Editing a minibinder against a BrnT family toxin

The target is a BrnT family toxin from a Chloroflexota bacterium.

Target sequence: MSRYDWDQEKARVNLAKHGVSFEDAETVPGSGLARWAPDPLGHNDSARFVITGYSARGVLLVVVTSEHGPRPRIISARRATKREQHAYEARP

Starting binder: MSRSKRERYRRLARRAAEFLRRAMPRLGAEPEIPPGLTVEEAERHARAWLTFIRRRVAPYSPRARRFAERIRRELDEVAADD

Every structure and binding outcome here is a computed prediction, not a measurement.

The first trial changes F to L at position 52, in the binder's second helix, where phenylalanine rests against the target's W36, F49 and E67. Does this raise, lower or preserve binding?

Prediction: It raises it. Leucine keeps the same partners, while the binder's R26 now meets target G32 and its R55 settles against E67. A smaller, more flexible hydrophobic side chain may let its neighbors fit better. This design becomes the parent.

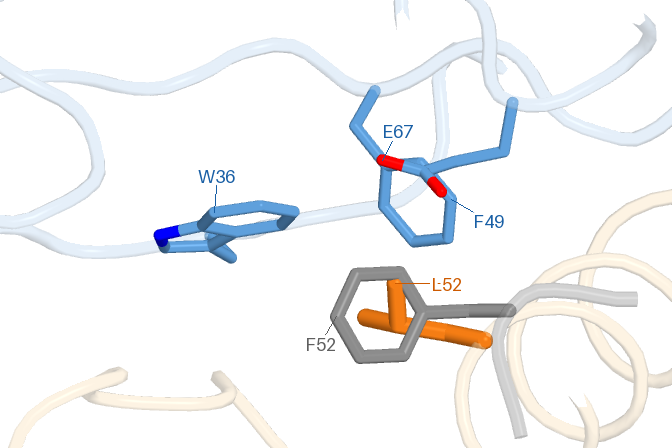
F to L at position 52 beside target W36, F49 and E67, with the old side chain gray, the new one orange and the target's residues blue. The close-ups each come from a single predicted structure, whose polar contacts are dashed; the text follows the consensus of the predictions, so the two can differ.

Next comes E to V at position 30. This loop glutamate lies against target R35 and makes a backbone-to-backbone hydrogen bond with target W36. Is the variant a stronger binder?

Prediction: No, it's much weaker. Valine holds no steady contact, and the binder's G28 also loses its backbone bond to W36. Branching close to the backbone may disturb the shape the loop needs to pair with the target's strand.

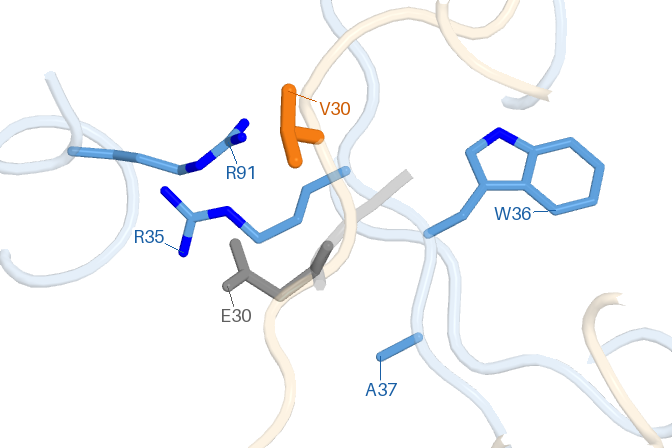
E to V at position 30, with target R35, W36, A37 and R91.

In the same loop, L27 leans on target W36 and hydrogen-bonds to it through the backbone. With L to D at position 27, is binding tighter or looser than the parent's?

Prediction: Far looser. Aspartate only grazes W36 and the target's stretch from P29 to L33, and binder R26 loses touch with G32. A short, charged side chain is probably a poor replacement for leucine against a tryptophan ring.

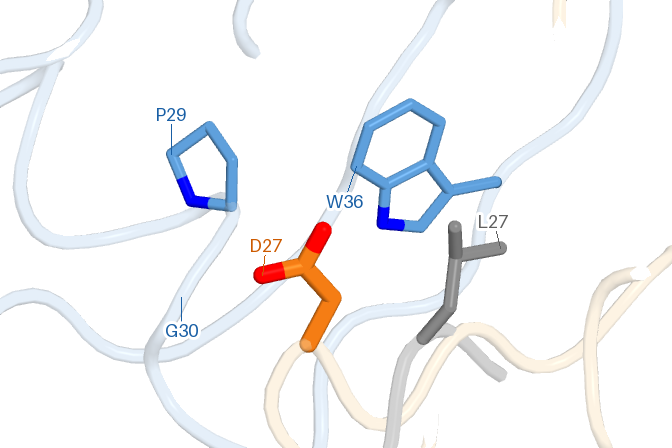
L to D at position 27, with target P29, G30 and W36.

In the second helix, the binder's W49 spreads across target W36, A37, P38 and F49. Is W to L at position 49 bad news for binding?

Prediction: Yes, very bad news. The variant has no reliable bound pose. Leucine is still hydrophobic, but it likely cannot cover the broad patch that tryptophan's flat rings do.

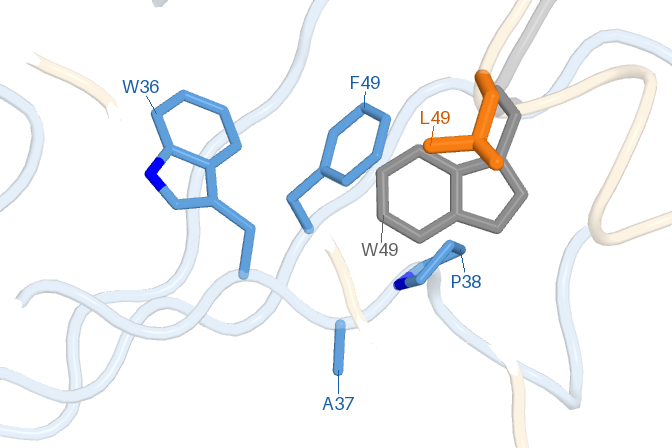
W to L at position 49, with target W36, A37, P38 and F49.

Back in the loop, the parent's glutamate still touches target R35 and pairs with the backbone of W36. Does E to S at position 30 improve binding, or is it a liability?

Prediction: Neither, it's about neutral, and the parent stays. Serine gives up R35 but keeps the backbone bond to W36. Taken with the valine result, this suggests that the backbone pairing matters more here than the negative charge.

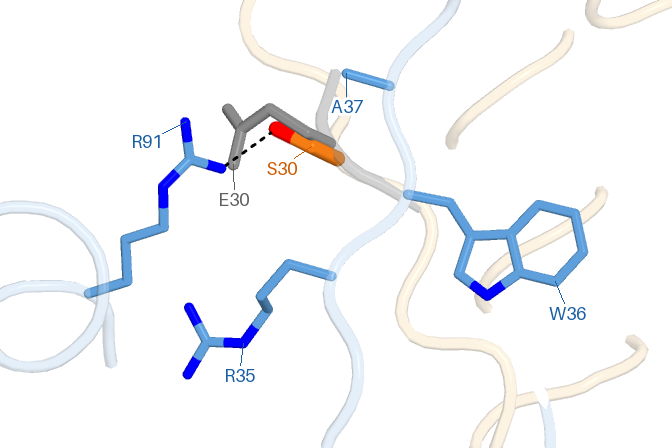
E to S at position 30, with target R35, W36, A37 and R91.

The binder's I71 sits in its third helix and has no lasting contact with the target. Will I to L at position 71 make it bind worse?

Prediction: No, far better. Leucine makes no steady target contact either, yet the binder's L37 and R44 now rest on target P40, and its E41 on target L41. Direct contact cannot explain the gain, though leucine favors helices and might subtly reposition the binder's helices. This design, with L52 and L71, is the new parent.

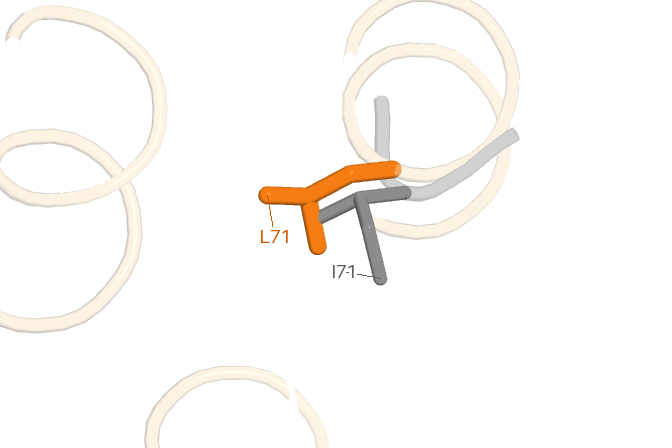
I to L at position 71, with no target residue close enough to be drawn.

The binder's loop residue R26 lies against target G32. What does R to G at position 26 do to binding: raise it, lower it or preserve it?

Prediction: It lowers it. Glycine only skims G32, L33 and A34. Farther off, binder E41 comes away from target L41, and binder R44 stops resting on target P40 and N44. Removing the side chain probably costs both a contact and some of the loop's steadiness.

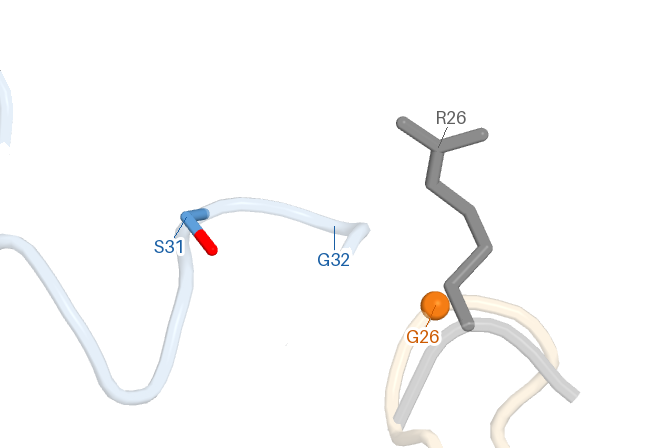
R to G at position 26, with target S31 and G32.

In the second helix, the binder's R55 lies along target E67, forms a salt bridge with it, and hydrogen-bonds to the backbone of E67, G69 and P70. Does R to H at position 55 give a stronger binder?

Prediction: No, it binds about as well, so the parent is unchanged. Histidine loses the salt bridge and the bonds to G69 and P70, but stays against E67 and hydrogen-bonds to both its side chain and its backbone. A polar partner for E67 seems to be enough.

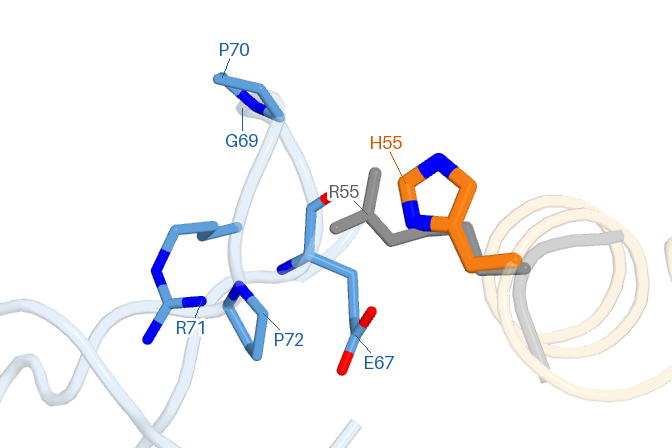
R to H at position 55, with target E67, G69, P70, R71 and P72.

The binder's A29 only brushes target W36, and sits between G28 and E30, which both bond to that residue's backbone. Does A to K at position 29 make for a tighter or a looser binder than the parent?

Prediction: Much looser. No convincing complex emerges, so there are no new contacts to read. One possibility is that a larger side chain interferes with the loop's close approach to the target's strand.

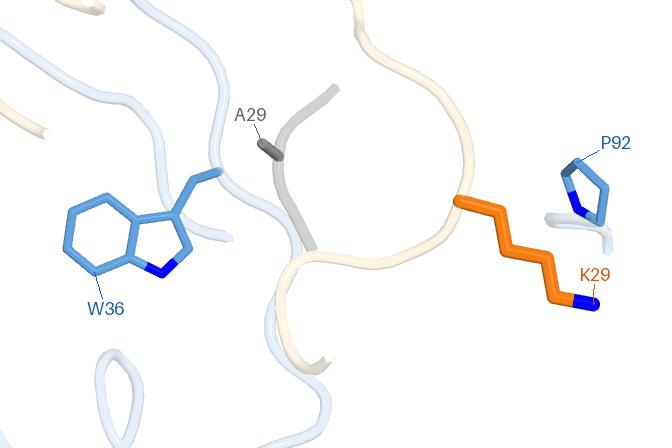
A to K at position 29, laid onto the parent's pose, with target W36 and P92.

In the second helix, the binder's A48 nestles against target P38, A47 and F49 and shares a backbone hydrogen bond with S46. Does A to W at position 48 spell trouble for binding?

Prediction: Yes, serious trouble. The variant's placement on the target becomes uncertain. Alanine lets the helix come very close, and tryptophan probably needs far more room than this spot offers.

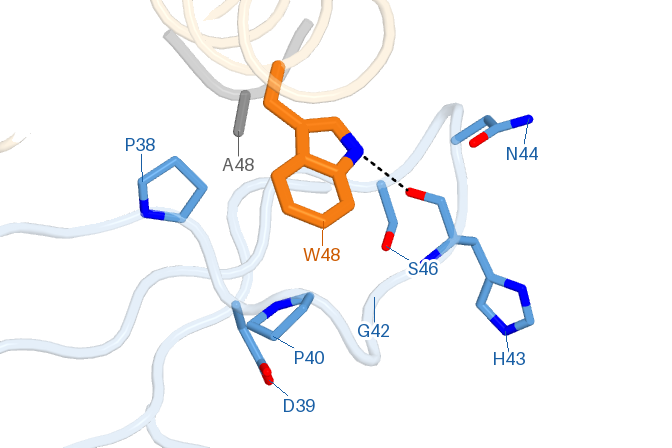
A to W at position 48, with target P38, D39, P40, G42, H43, N44 and S46.

Farther along that helix, the binder's R56 hydrogen-bonds to target Y4 and forms a salt bridge with E67. Is R to F at position 56 an improvement or a liability?

Prediction: It's a major liability. The variant finds no dependable binding position. Phenylalanine can supply neither the charge nor the hydrogen bond, and may leave the acidic E67 with a greasy neighbor where it had a partner.

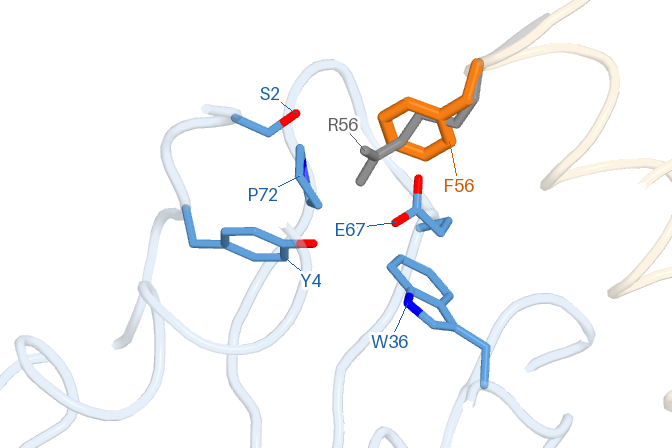
R to F at position 56, laid onto the parent's pose, with target S2, Y4, W36, E67 and P72.

The next trial puts A to V at position 29, where the loop's alanine lightly touches target W36. Is this variant going to bind worse?

Prediction: Yes, far worse. Valine touches W36 just as lightly, while the binder's L37 and R44 no longer rest on target P40 and its E41 leaves target L41. Since lysine is also unfavorable, size seems a likelier problem than charge, though the local contacts show no clear cause.

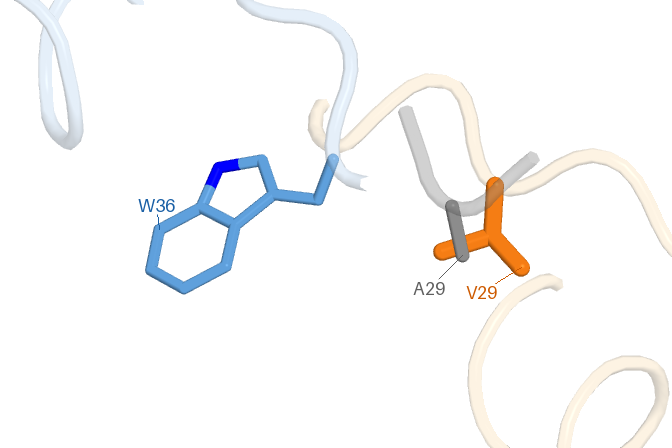
A to V at position 29, with target W36.

The binder's W49 again comes up, with its rings on target W36, A37, P38 and F49. Does W to I at position 49 strengthen binding, weaken it or leave it alone?

Prediction: It weakens it greatly. As with leucine, no trustworthy pose results. Both substitutions suggest that hydrophobicity alone falls short, and that this patch needs tryptophan's breadth or aromatic face.

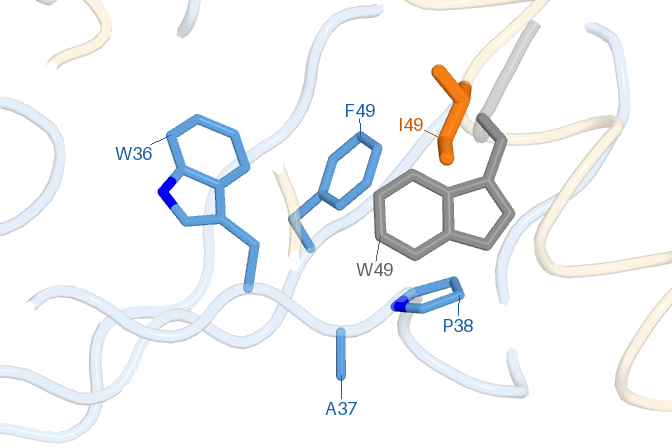
W to I at position 49, with target W36, A37, P38 and F49.

Now take R to E at position 26, reversing the charge of the loop residue that rests on target G32. Is this a stronger binder?

Prediction: No, a much weaker one. Glutamate makes only glancing contact with P29, G32, L33 and A34. The binder's L37 and R44 also stop resting on target P40, and its E41 on target L41. Neither glycine nor glutamate holds the G32 contact, so arginine's reach may matter, and a negative charge may add to the cost.

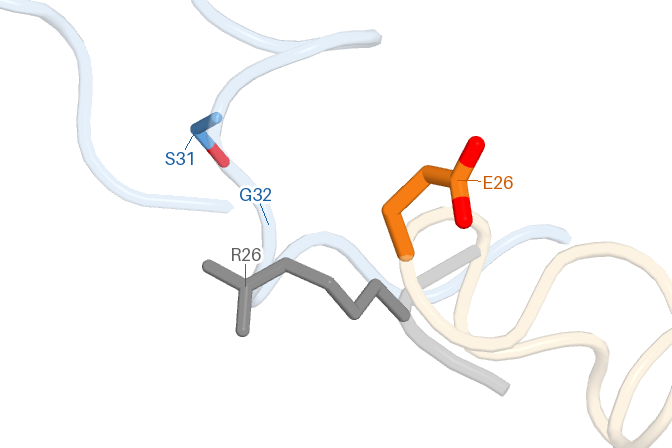
R to E at position 26, with target S31 and G32.

Early in the second helix, the binder's R44 lies against target P40, N44 and S46 and hydrogen-bonds to the backbone of P40 and H43. Compared with the parent, does R to H at position 44 tighten or loosen binding?

Prediction: It loosens it sharply. Histidine instead sits on target G42 and bonds to the backbone of D39 and G42. Binder E41 loses target L41, binder H45 loses P40, and binder R55 loses its bond to P70. The shorter side chain appears to engage this target loop differently, at a cost elsewhere.

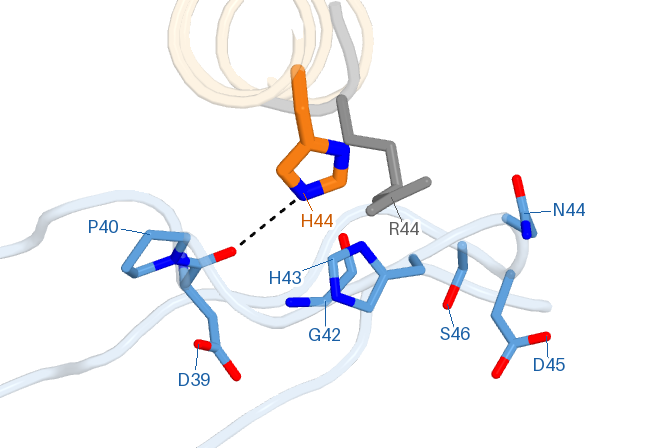
R to H at position 44, with target D39, P40, G42, H43, N44, D45 and S46.

Midway along the same helix, the binder's T51 rests on target A47. Is T to H at position 51 bad news for binding?

Prediction: Yes, it's bad news. Histidine keeps A47, adds contact with E67 and hydrogen-bonds to its backbone. The contacts don't explain the decline, and show that touching more of the target need not help.

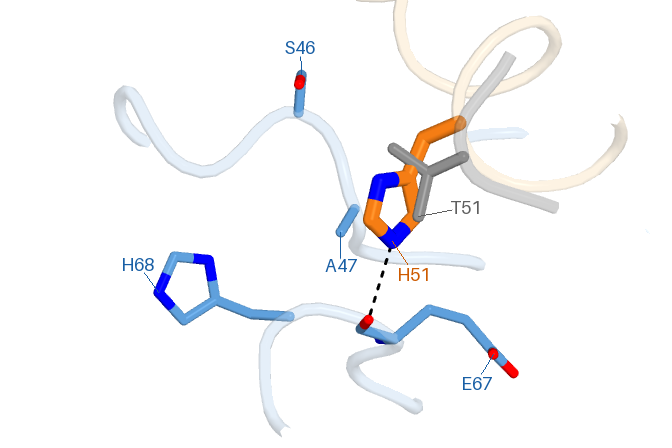
T to H at position 51, with target S46, A47, E67 and H68.

The best design carries F to L at position 52 and I to L at position 71. It is predicted to bind far better than the starting binder, with a confidently modeled interface.

Final binder: MSRSKRERYRRLARRAAEFLRRAMPRLGAEPEIPPGLTVEEAERHARAWLTLIRRRVAPYSPRARRFAERLRRELDEVAADD

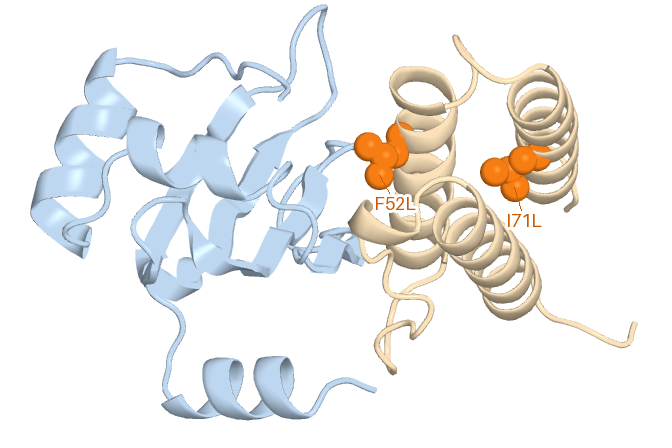
The whole final complex, with the target pale blue, the binder pale orange and the side chains changed from the start as orange spheres.

For this target, the predictions favor a close hydrophobic fit over its W36, A37, P38 and F49. On the binder, that means a broad tryptophan at 49, a small alanine at 48, and leucines at 27 and 52. The binder's loop should keep G28 and position 30 paired with the backbone of target W36, with alanine at 29 and either glutamate or serine at 30.

Around that core, they favor binder arginines at 26 against target G32, at 44 against the target's P40 loop, and at 56 against target Y4 and E67. Position 55 accepts arginine or histidine as a partner for E67. Threonine is preferred to histidine at 51, and leucine to isoleucine at 71, away from the interface.

The changes predicted to hurt most are smaller aliphatic residues at 49, added bulk at 29 or 48, valine at 30, acids at 26 or 27, histidine at 44 and phenylalanine at 56.